Scientist: The target is Protein yippee-like, from Mesangiospermae: MGRLFVITLEGSFYSCKYCKTHLALSKNTVSKTFHCRHGKAYLFDKVVNVTVGEKEERLMITGLHTVVDIFCVGCGSLVGWKYEAAHEESQKYKEGKFILERFKVLGPNGSNYMSSQEPQVGGSDADDA

The starting nanobody, numbered sequentially along its chain, is: QVQLVESGGGLVQAGGSLRLSCAASGFTGPLRYYTWYRQAPGKEREWVAAIRADDGRIHYADSVKGRFTISRDNAKNTVYLQMNSLKPEDTAVYYCNVLILIPGGRVLSYWGQGTQVTVSA

Predicted complex (target, then binder):
């Protein structure tokens, strides 16, 4: 009694690296050009099986955003964030959308992300270009 | 106010054992997840092991499977990490993290101060 009910995704999806909980369908990927501290981050218009943290204002390379961290319901691991608000007009397309940090998730067919292929001189940080 | 008190760190020879504990207090609402992380000098913080408070489901990082055991005592709001067969590469500051469920389906995330584990060759 008190067990979590999780959504099972069918087809091509990303999952939590640590507990394999399904997180997002590949078809719901909006952009693969975002970044986080550990490497690439992907923007999704829909993510499942996460809980959200408190709202935080976070200064990103593209300006001030209000975000919530998102945590895997299976194991509680921090897997990314959700954009609640973007303060710059050019960035408002992100509102309501989710970031999954690629290093913290397995890709379709269980593929790992290799962060060593991401280091670039002058590389981006926690937001996209 | 929420407090996490980590203990049990220290200096140990390779092959030895340590038991870490983290006691959480000063909150209302159900504790949902206990997680251990570690951070070695010059490296990013690394997830180690997690246990869900409600059903006891456990997950381990591959690097510690078979050597570390996570457990909890819900009555004491305490999580433990039994670390056996320690290697020099296990040297790190170990942090506990807890998620507390609050109304609206949201969680609050709290971190302990960390406890140093040093494994000598």
């Amino acid at each position: 009694m008190g067990r979590l009910f999780v959504i099972t995704l069918e087809g091509s999806f990303y999952s939590c690296k640590y507990c394999k909980t399904h997180l997002a369908l590949s078809k719901n990927t909006v952009s693969k050009t975002f970044h986080c501290r550990h490497g690439k981050a992907y923007l999704f218009d829909k993510v499942v099986n996460v809980t959200v943290g408190e709202k935080e204002e976070r200064l990103m390379i593209t300006g001030l955003h209000t975000v919530v961290d998102i945590f895997c319901v299976g194991c509680g691991s921090l897997v990314g964030w959700k954009y609640e608000a973007a303060h710059e007009e050019s960035q408002k397309y992100k509102e309501g959308k989710f970031i999954l940090e690629r290093f913290k998730v397995l890709g379709p067919n269980g593929s790992n992300y290799m962060s060593s292929q991401e280091p670039q001189v002058g590389g981006s940080d926690a937001d996209d270009a | 106010q929420v407090q996490l008190v980590e203990s049990g760190g220290g200096l140990v020879q390779a092959g030895g054992s340590l038991r870490l504990s983290c006691a959480a207090s000063g909150f209302t609402g159900p504790l949902r997840y206990y997680t251990w992380y570690r951070q070695a000098p010059g490296k990013e913080r690394e997830w180690v092991a997690a246990i869900r408070a409600d059903d006891g489901r456990i997950h381990y990082a591959d690097s510690v499977k078979g050597r570390f055991t996570i457990s909890r005592d819900n009555a004491k709001n305490t999580v433990y990490l039994q670390m056996n067969s320690l290697k020099p590469e296990d040297t790190a500051v170990y942090y506990c993290n807890v998620l507390i469920l609050i109304p609206g389906g949201r969680v609050l995330s709290y971190w302990g101060q960390g406890t140093q584990v040093t494994v000598s060759a």

Colleague: Every structure and every effect on binding here is a computed prediction, not a measurement.

Scientist: What does G105N+S109Y do? The binder's G105 grazes target T51, and its S109 rests against target F71.

Colleague: That mutant comes out far behind in the prediction, with no reliable placement on the target. Tyrosine might crowd F71, or the CDR3 loop might need glycine's flexibility. The starting design remains the parent sequence.

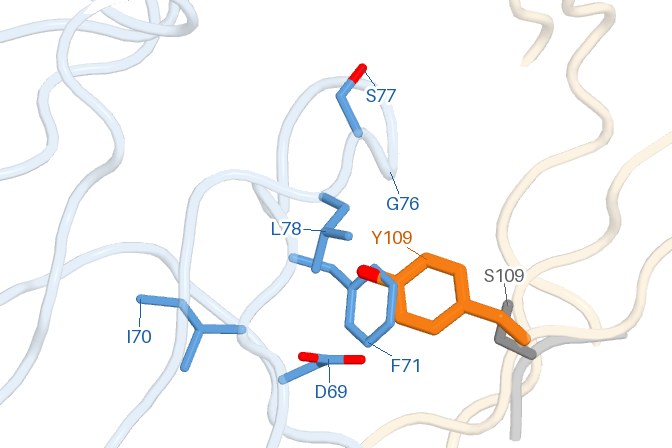
S109Y overlaid on the parent's pose near target F71 and L78, with the old side chain gray, the new one orange and target residues blue. Dashes in these pictures mark polar contacts in a single prediction; the text goes by what most predictions agree on, which may be fewer bonds.

Scientist: And P30T+Y33F, in CDR1? P30 has no steady contact, while Y33 lies against target V73, C75 and G76 and hydrogen-bonds to the V73 backbone.

Colleague: The pair is expected to help greatly, and this becomes the parent sequence. F33 gives up the hydrogen bond but covers the target loop from V73 through G76, now including G74. A ring without a hydroxyl may settle better there. T30 makes no steady contact, though replacing proline could reshape CDR1, so neither change gets sole credit.

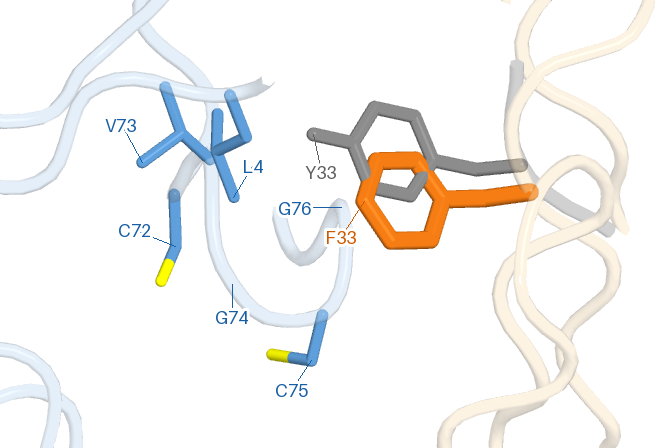
Y33F beside target V73, G74, C75 and G76.

Scientist: What about F33S+L99K? F33 covers that loop, and the binder's L99 touches target F71 and G76.

Colleague: It falls far behind in the prediction, and no dependable complex emerges. Serine removes the ring and lysine brings charge to a nonpolar contact, so either could be responsible.

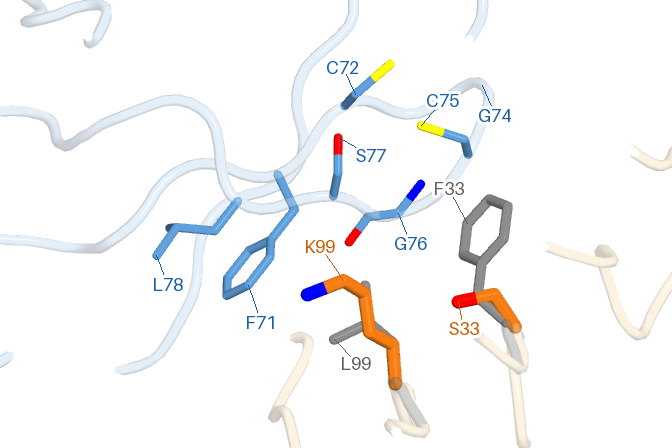
F33S+L99K overlaid on the parent's pose near target F71, C75 and G76.

Scientist: How does L99M+R106W fare? Besides L99, it replaces R106, which lies along target V52 and G53, hydrogen-bonds to the G53 backbone and sits near the similarly charged K55.

Colleague: It is expected to hurt badly. The binder's position becomes uncertain, so contacts can't explain why. Methionine may fit less snugly than leucine, or tryptophan may be too bulky.

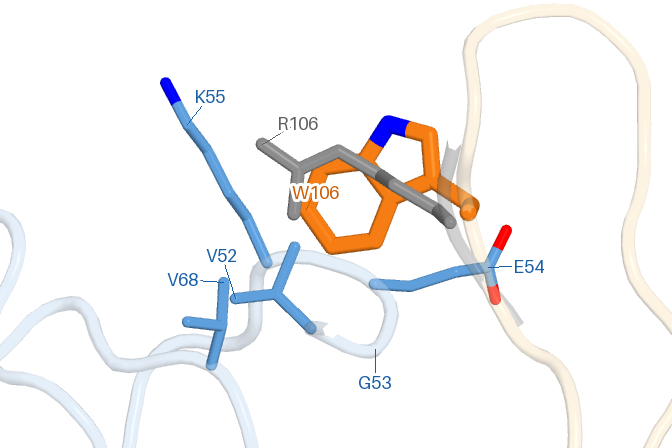
R106W overlaid on the parent's pose near target V52, G53 and K55.

Scientist: Take I102L+V107T+S109Q, all in CDR3. I102 has no steady partner, V107 forms a backbone-to-backbone hydrogen bond with target V52, and both V107 and S109 touch target F71.

Colleague: This one comes out behind in the prediction. T107 keeps valine's contacts and adds a hydrogen bond to target T51, Q109 still meets F71, and L102 stays unengaged. Elsewhere, binder R52 loses touch with target L4. The contacts offer no clear cause.

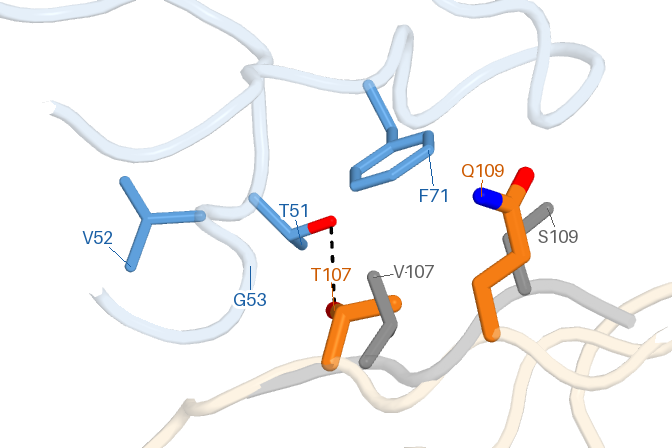
V107T+S109Q beside target T51, V52 and F71.

Scientist: What happens with F33Y+Y34D+R52K+L108R? F33 is on the target's V73 loop, Y34 has no steady contact, and the binder's R52 and L108 touch target L4 and E54, respectively.

Colleague: The prediction puts it far behind, without a trustworthy pose. Restoring the hydroxyl at 33 may contribute, and aspartate at 34 could disturb the nanobody's own packing.

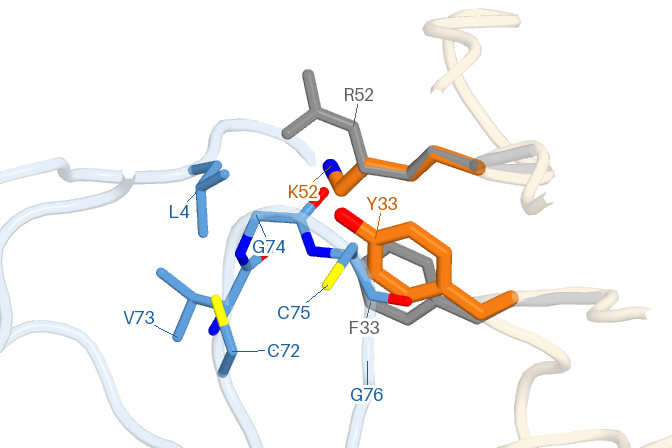
F33Y+R52K overlaid on the parent's pose near target L4 and V73 to G76.

Scientist: And G29Y+F33Y+D54A+V107T? The binder's G29 and D54 have no steady partners, F33 covers the loop, and V107 meets target V52 and F71.

Colleague: Together they are expected to hurt greatly, and the binding arrangement is unresolved. F33Y and V107T have each appeared in a losing mutant already, which casts suspicion on them without isolating either.

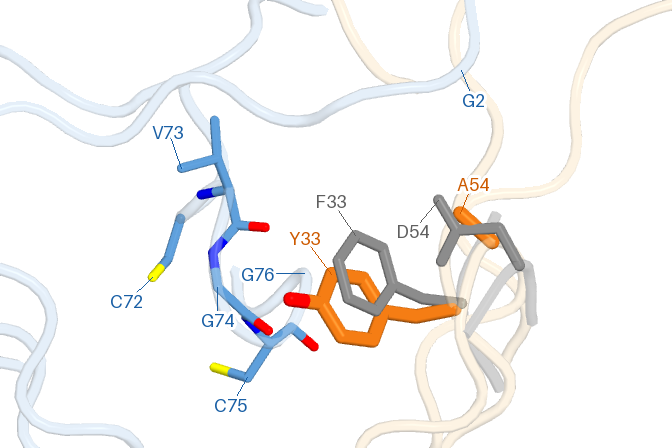
F33Y+D54A overlaid on the parent's pose near target G2 and V73 to G76.

Scientist: What of R32K+F33P? R32 makes no lasting contact, unlike its neighbour F33 on the target loop.

Colleague: That comes out far behind in the prediction, with no convincing placement. Proline lacks the broad aromatic face and restricts the backbone, making it a likelier cause than the mild swap at 32.

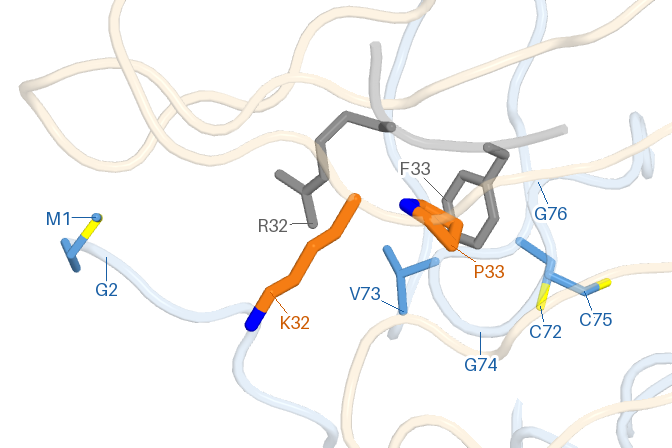
R32K+F33P with target M1, G2 and V73 to G76.

Scientist: How about L99R+G105F+L108W? L99 sits against target F71 and G76, G105 brushes target V52, and L108 touches target E54.

Colleague: These are expected to hurt severely, leaving no pose worth interpreting. Like the earlier lysine, arginine at 99 probably suits the nonpolar patch poorly, although two large new rings could also distort CDR3.

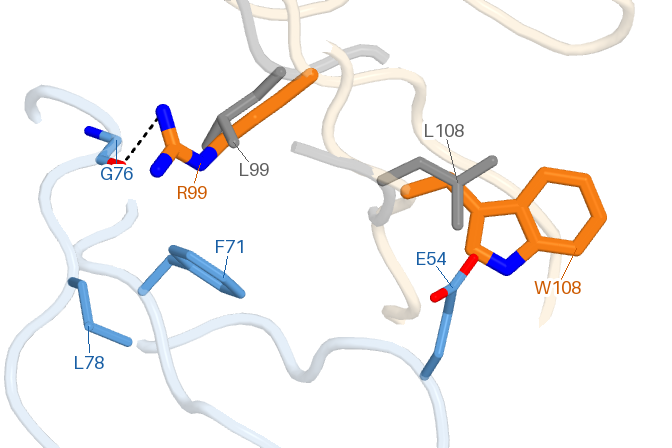
L99R+L108W with target E54, F71 and G76.

Scientist: What does T35V+R52K+V107T give? The binder's T35 grazes target C75, its R52 touches target L4, and V107 meets target V52 and F71.

Colleague: It lands behind the parent sequence in the prediction. V35 still grazes C75, while K52 leaves L4 and only brushes target V73. T107 again adds a hydrogen bond to target T51, and binder W47 gains one to target S77. Extra hydrogen bonds need not pay off, perhaps because polar groups must shed water to form them.

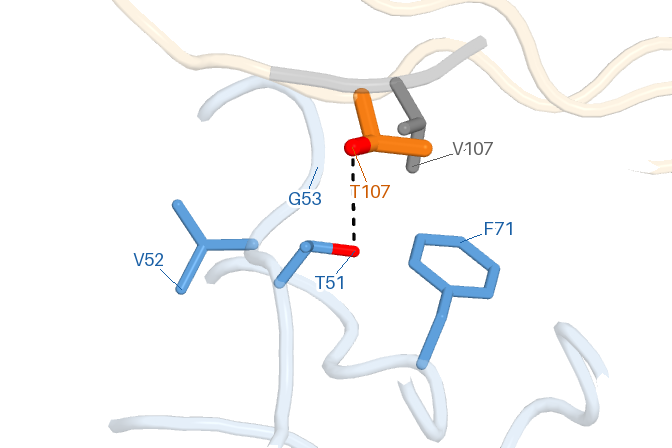
V107T beside target T51, V52 and F71.

Scientist: And H59N+G105R+V107S+L108K? H59, in CDR2, touches target C19. G105 brushes target V52, V107 meets V52 and F71, and L108 rests on target E54.

Colleague: This mutant comes out ahead in the prediction and becomes the parent sequence. K108 forms a salt bridge with E54, which binder I102 now touches too. S107 keeps the backbone bond and trades F71 for a hydrogen bond to target T51, while N59 and R105 keep their predecessors' contacts. The charge pairing is a plausible source of the gain, but it arrives with three other changes.

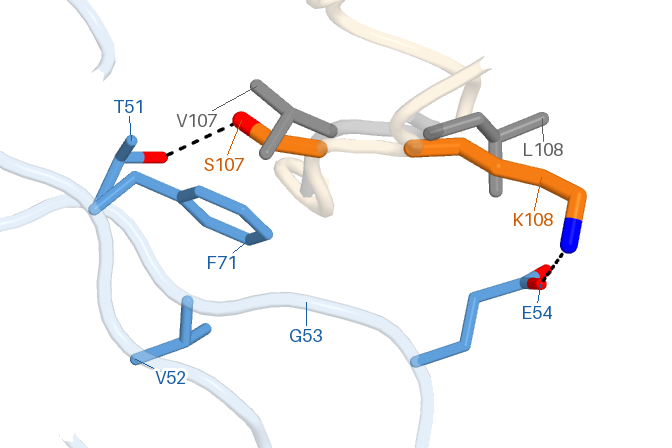
V107S+L108K beside target T51, V52, E54 and F71.

Scientist: What about I102L+S107F+S109Q? I102 now touches target E54, S107 bonds to target T51 and V52, and S109 lies against target F71.

Colleague: They are expected to help, and all three pass into the parent sequence. F107 presses against T51 and F71 while keeping the V52 backbone bond. L102 and Q109 retain the same partners, and binder F33 loses touch with target V73. I102L and S109Q lost earlier alongside threonine at 107, which points toward the ring's packing, although the background differs too.

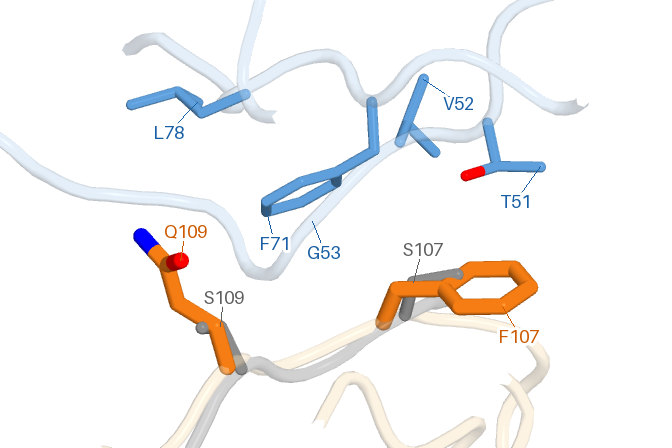
S107F+S109Q beside target T51, V52 and F71.

Scientist: How does T30Y+F33R+L102F do? T30 has no steady contact, F33 covers target G74 to G76, and L102 touches target E54.

Colleague: It comes out far behind in the prediction, and the binder sits differently. R33 lies against target L59 and hydrogen-bonds to the M60 backbone, while Y30 and F102 have no steady partners. Losing the ring at 33 may release the binder from its original site.

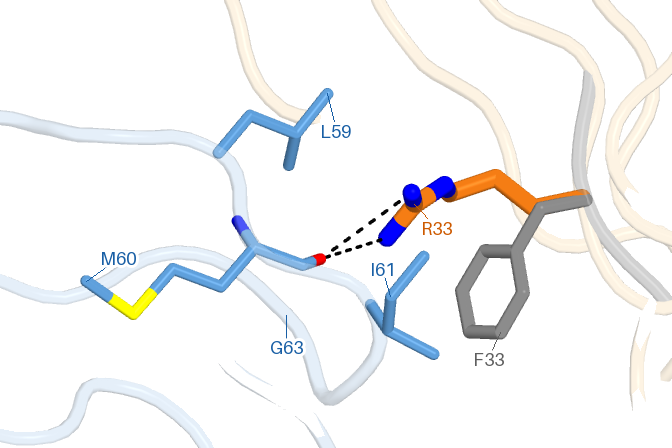
F33R near target L59 and M60, with the parent overlaid on the mutant's pose.

Scientist: And D54N+F107R? The binder's D54 is unengaged, while F107 contacts target T51, V52 and F71.

Colleague: That pair is expected to hurt a great deal, and no clear docking remains. Arginine probably replaces the ring poorly against F71, though D54N can't be excluded.

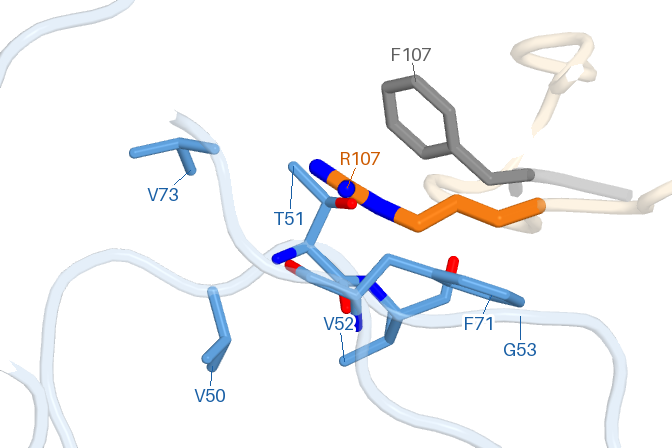
F107R overlaid on the parent's pose near target T51, V52 and F71.

Scientist: What comes of F33T+L102R? F33 lies over target G74 to G76, and L102 is against target E54.

Colleague: The prediction places it behind. T33 only skims C75 and G76. R102 forms a salt bridge with E54, but binder K108 loses its own. The mutant seems to give up loop packing merely to exchange one bridge for another.

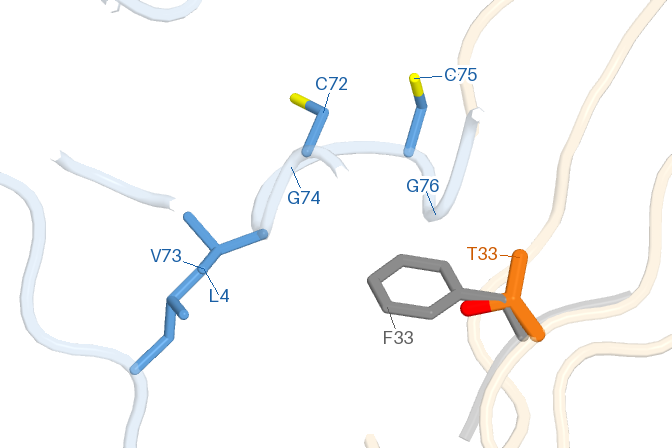
F33T beside target G74, C75 and G76.

Scientist: Where does R52L+L99E+L101E+K108Y land? The binder's R52 grazes target L4 and V73, L99 rests on target F71 and G76, L101 has no steady partner, and K108 holds the salt bridge with target E54.

Colleague: Far behind in the prediction, with no settled position on the target. Glutamate at 99 puts charge on a nonpolar patch, and tyrosine at 108 cannot form the bridge. All four changes also make the binder more negative, which may sit poorly with E54.

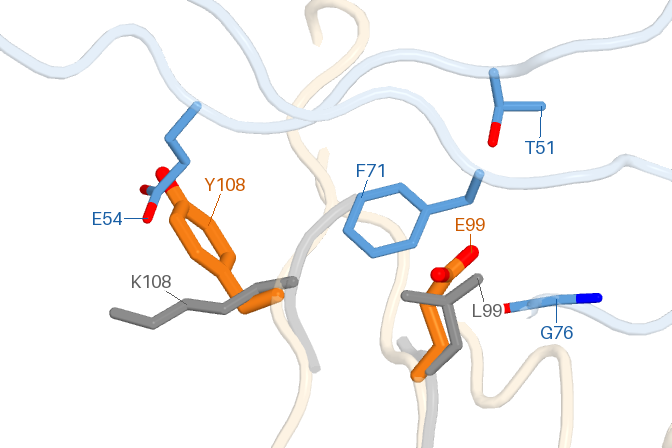
L99E+K108Y overlaid on the parent's pose near target E54, F71 and G76.

Scientist: Consider T30F+N59V+L102Q+R106S. T30 has no steady partner, N59 touches target C19, and L102 touches target E54. R106 runs along target V52 to E54, bonding to the G53 backbone near K55.

Colleague: It comes out about level in the prediction, so the parent sequence stays. F30 remains unengaged, V59 keeps C19, Q102 hydrogen-bonds to E54, and binder F33 regains target V73. S106 touches G53 and E54, shedding both the hydrogen bond and the like charge near K55. These positions may be tolerant, or gains and losses may cancel.

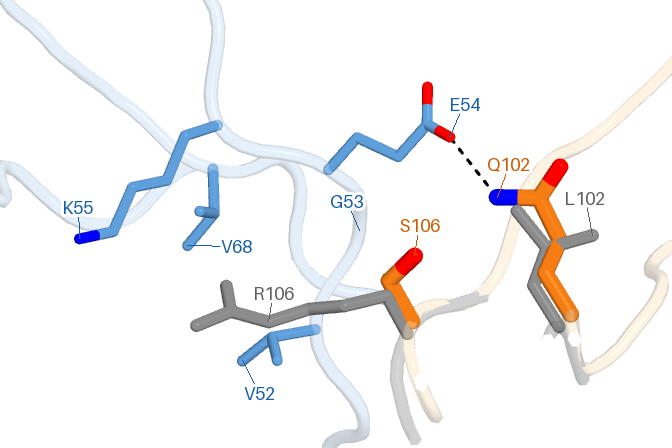
L102Q+R106S beside target V52, G53, E54 and K55.

Scientist: And F33Y+F107Q? F33 covers target G74 to G76, while F107 leans on target T51 and F71 and bonds to the V52 backbone.

Colleague: The pair is expected to hurt. Y33 hydrogen-bonds to the backbone of target V73, as does binder R52, but the ring leaves G74. Q107 keeps the V52 bond and hydrogen-bonds to T51, while losing F71. The added polar bonds apparently don't make up for the lost packing.

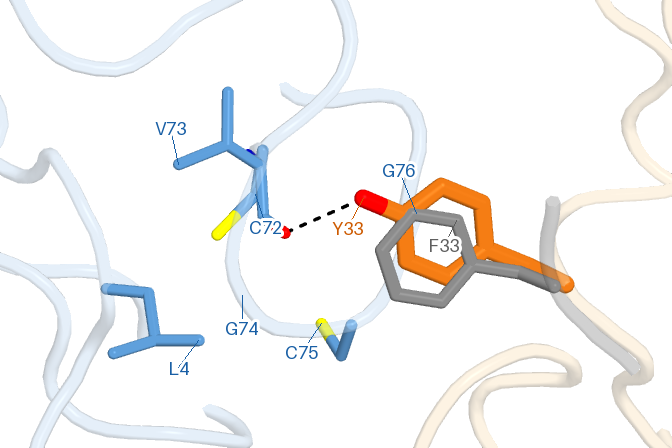
F33Y beside target V73, G74, C75 and G76.

Scientist: Which design comes out best overall?

Colleague: The current parent sequence, which carries P30T+Y33F+H59N+I102L+G105R+V107F+L108K+S109Q. It is far ahead of the start in the prediction, with a confidently modelled interface. Its sequence is: QVQLVESGGGLVQAGGSLRLSCAASGFTGTLRFYTWYRQAPGKEREWVAAIRADDGRINYADSVKGRFTISRDNAKNTVYLQMNSLKPEDTAVYYCNVLILLPGRRFKQYWGQGTQVTVSA

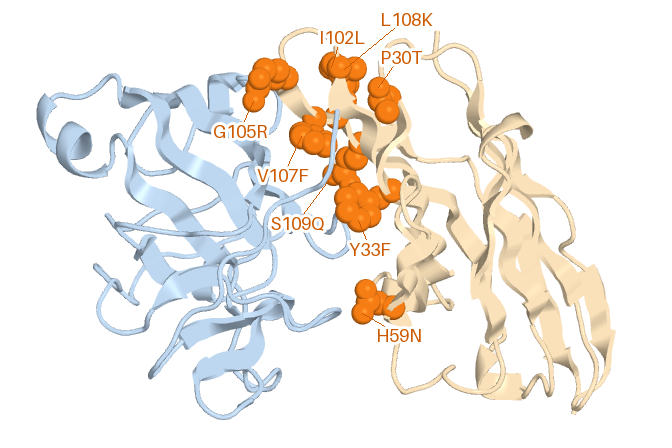
The whole final complex, with the target pale blue, the binder pale orange and the side chains that differ from the start as orange spheres.

Scientist: So what does this target want from a binder?

Colleague: The predictions favor nonpolar packing around target F71 and the loop from G74 to G76. On the binder, that means phenylalanine at 33 over the loop, leucine at 99 against F71 and G76, and phenylalanine at 107 against T51 and F71, with its backbone bonded to target V52. Beside that core, they favor lysine at 108 paired with target E54. Binder W47 adds a framework contact with target Y18 and S77, and Q109 also rests on F71. Binder positions 30, 59, 102 and 106 seem to allow some variation.

The predictions argue against removing the ring at 33 or restoring its hydroxyl, replacing L99, especially with a charged residue, and putting arginine at 107. Mutants with new aromatic rings at 105, 106, 108 or 109 also fall far behind. Since the changes always come in groups, each preference is an inference, but the pattern favors keeping nonpolar packing and the salt bridge over collecting extra hydrogen bonds.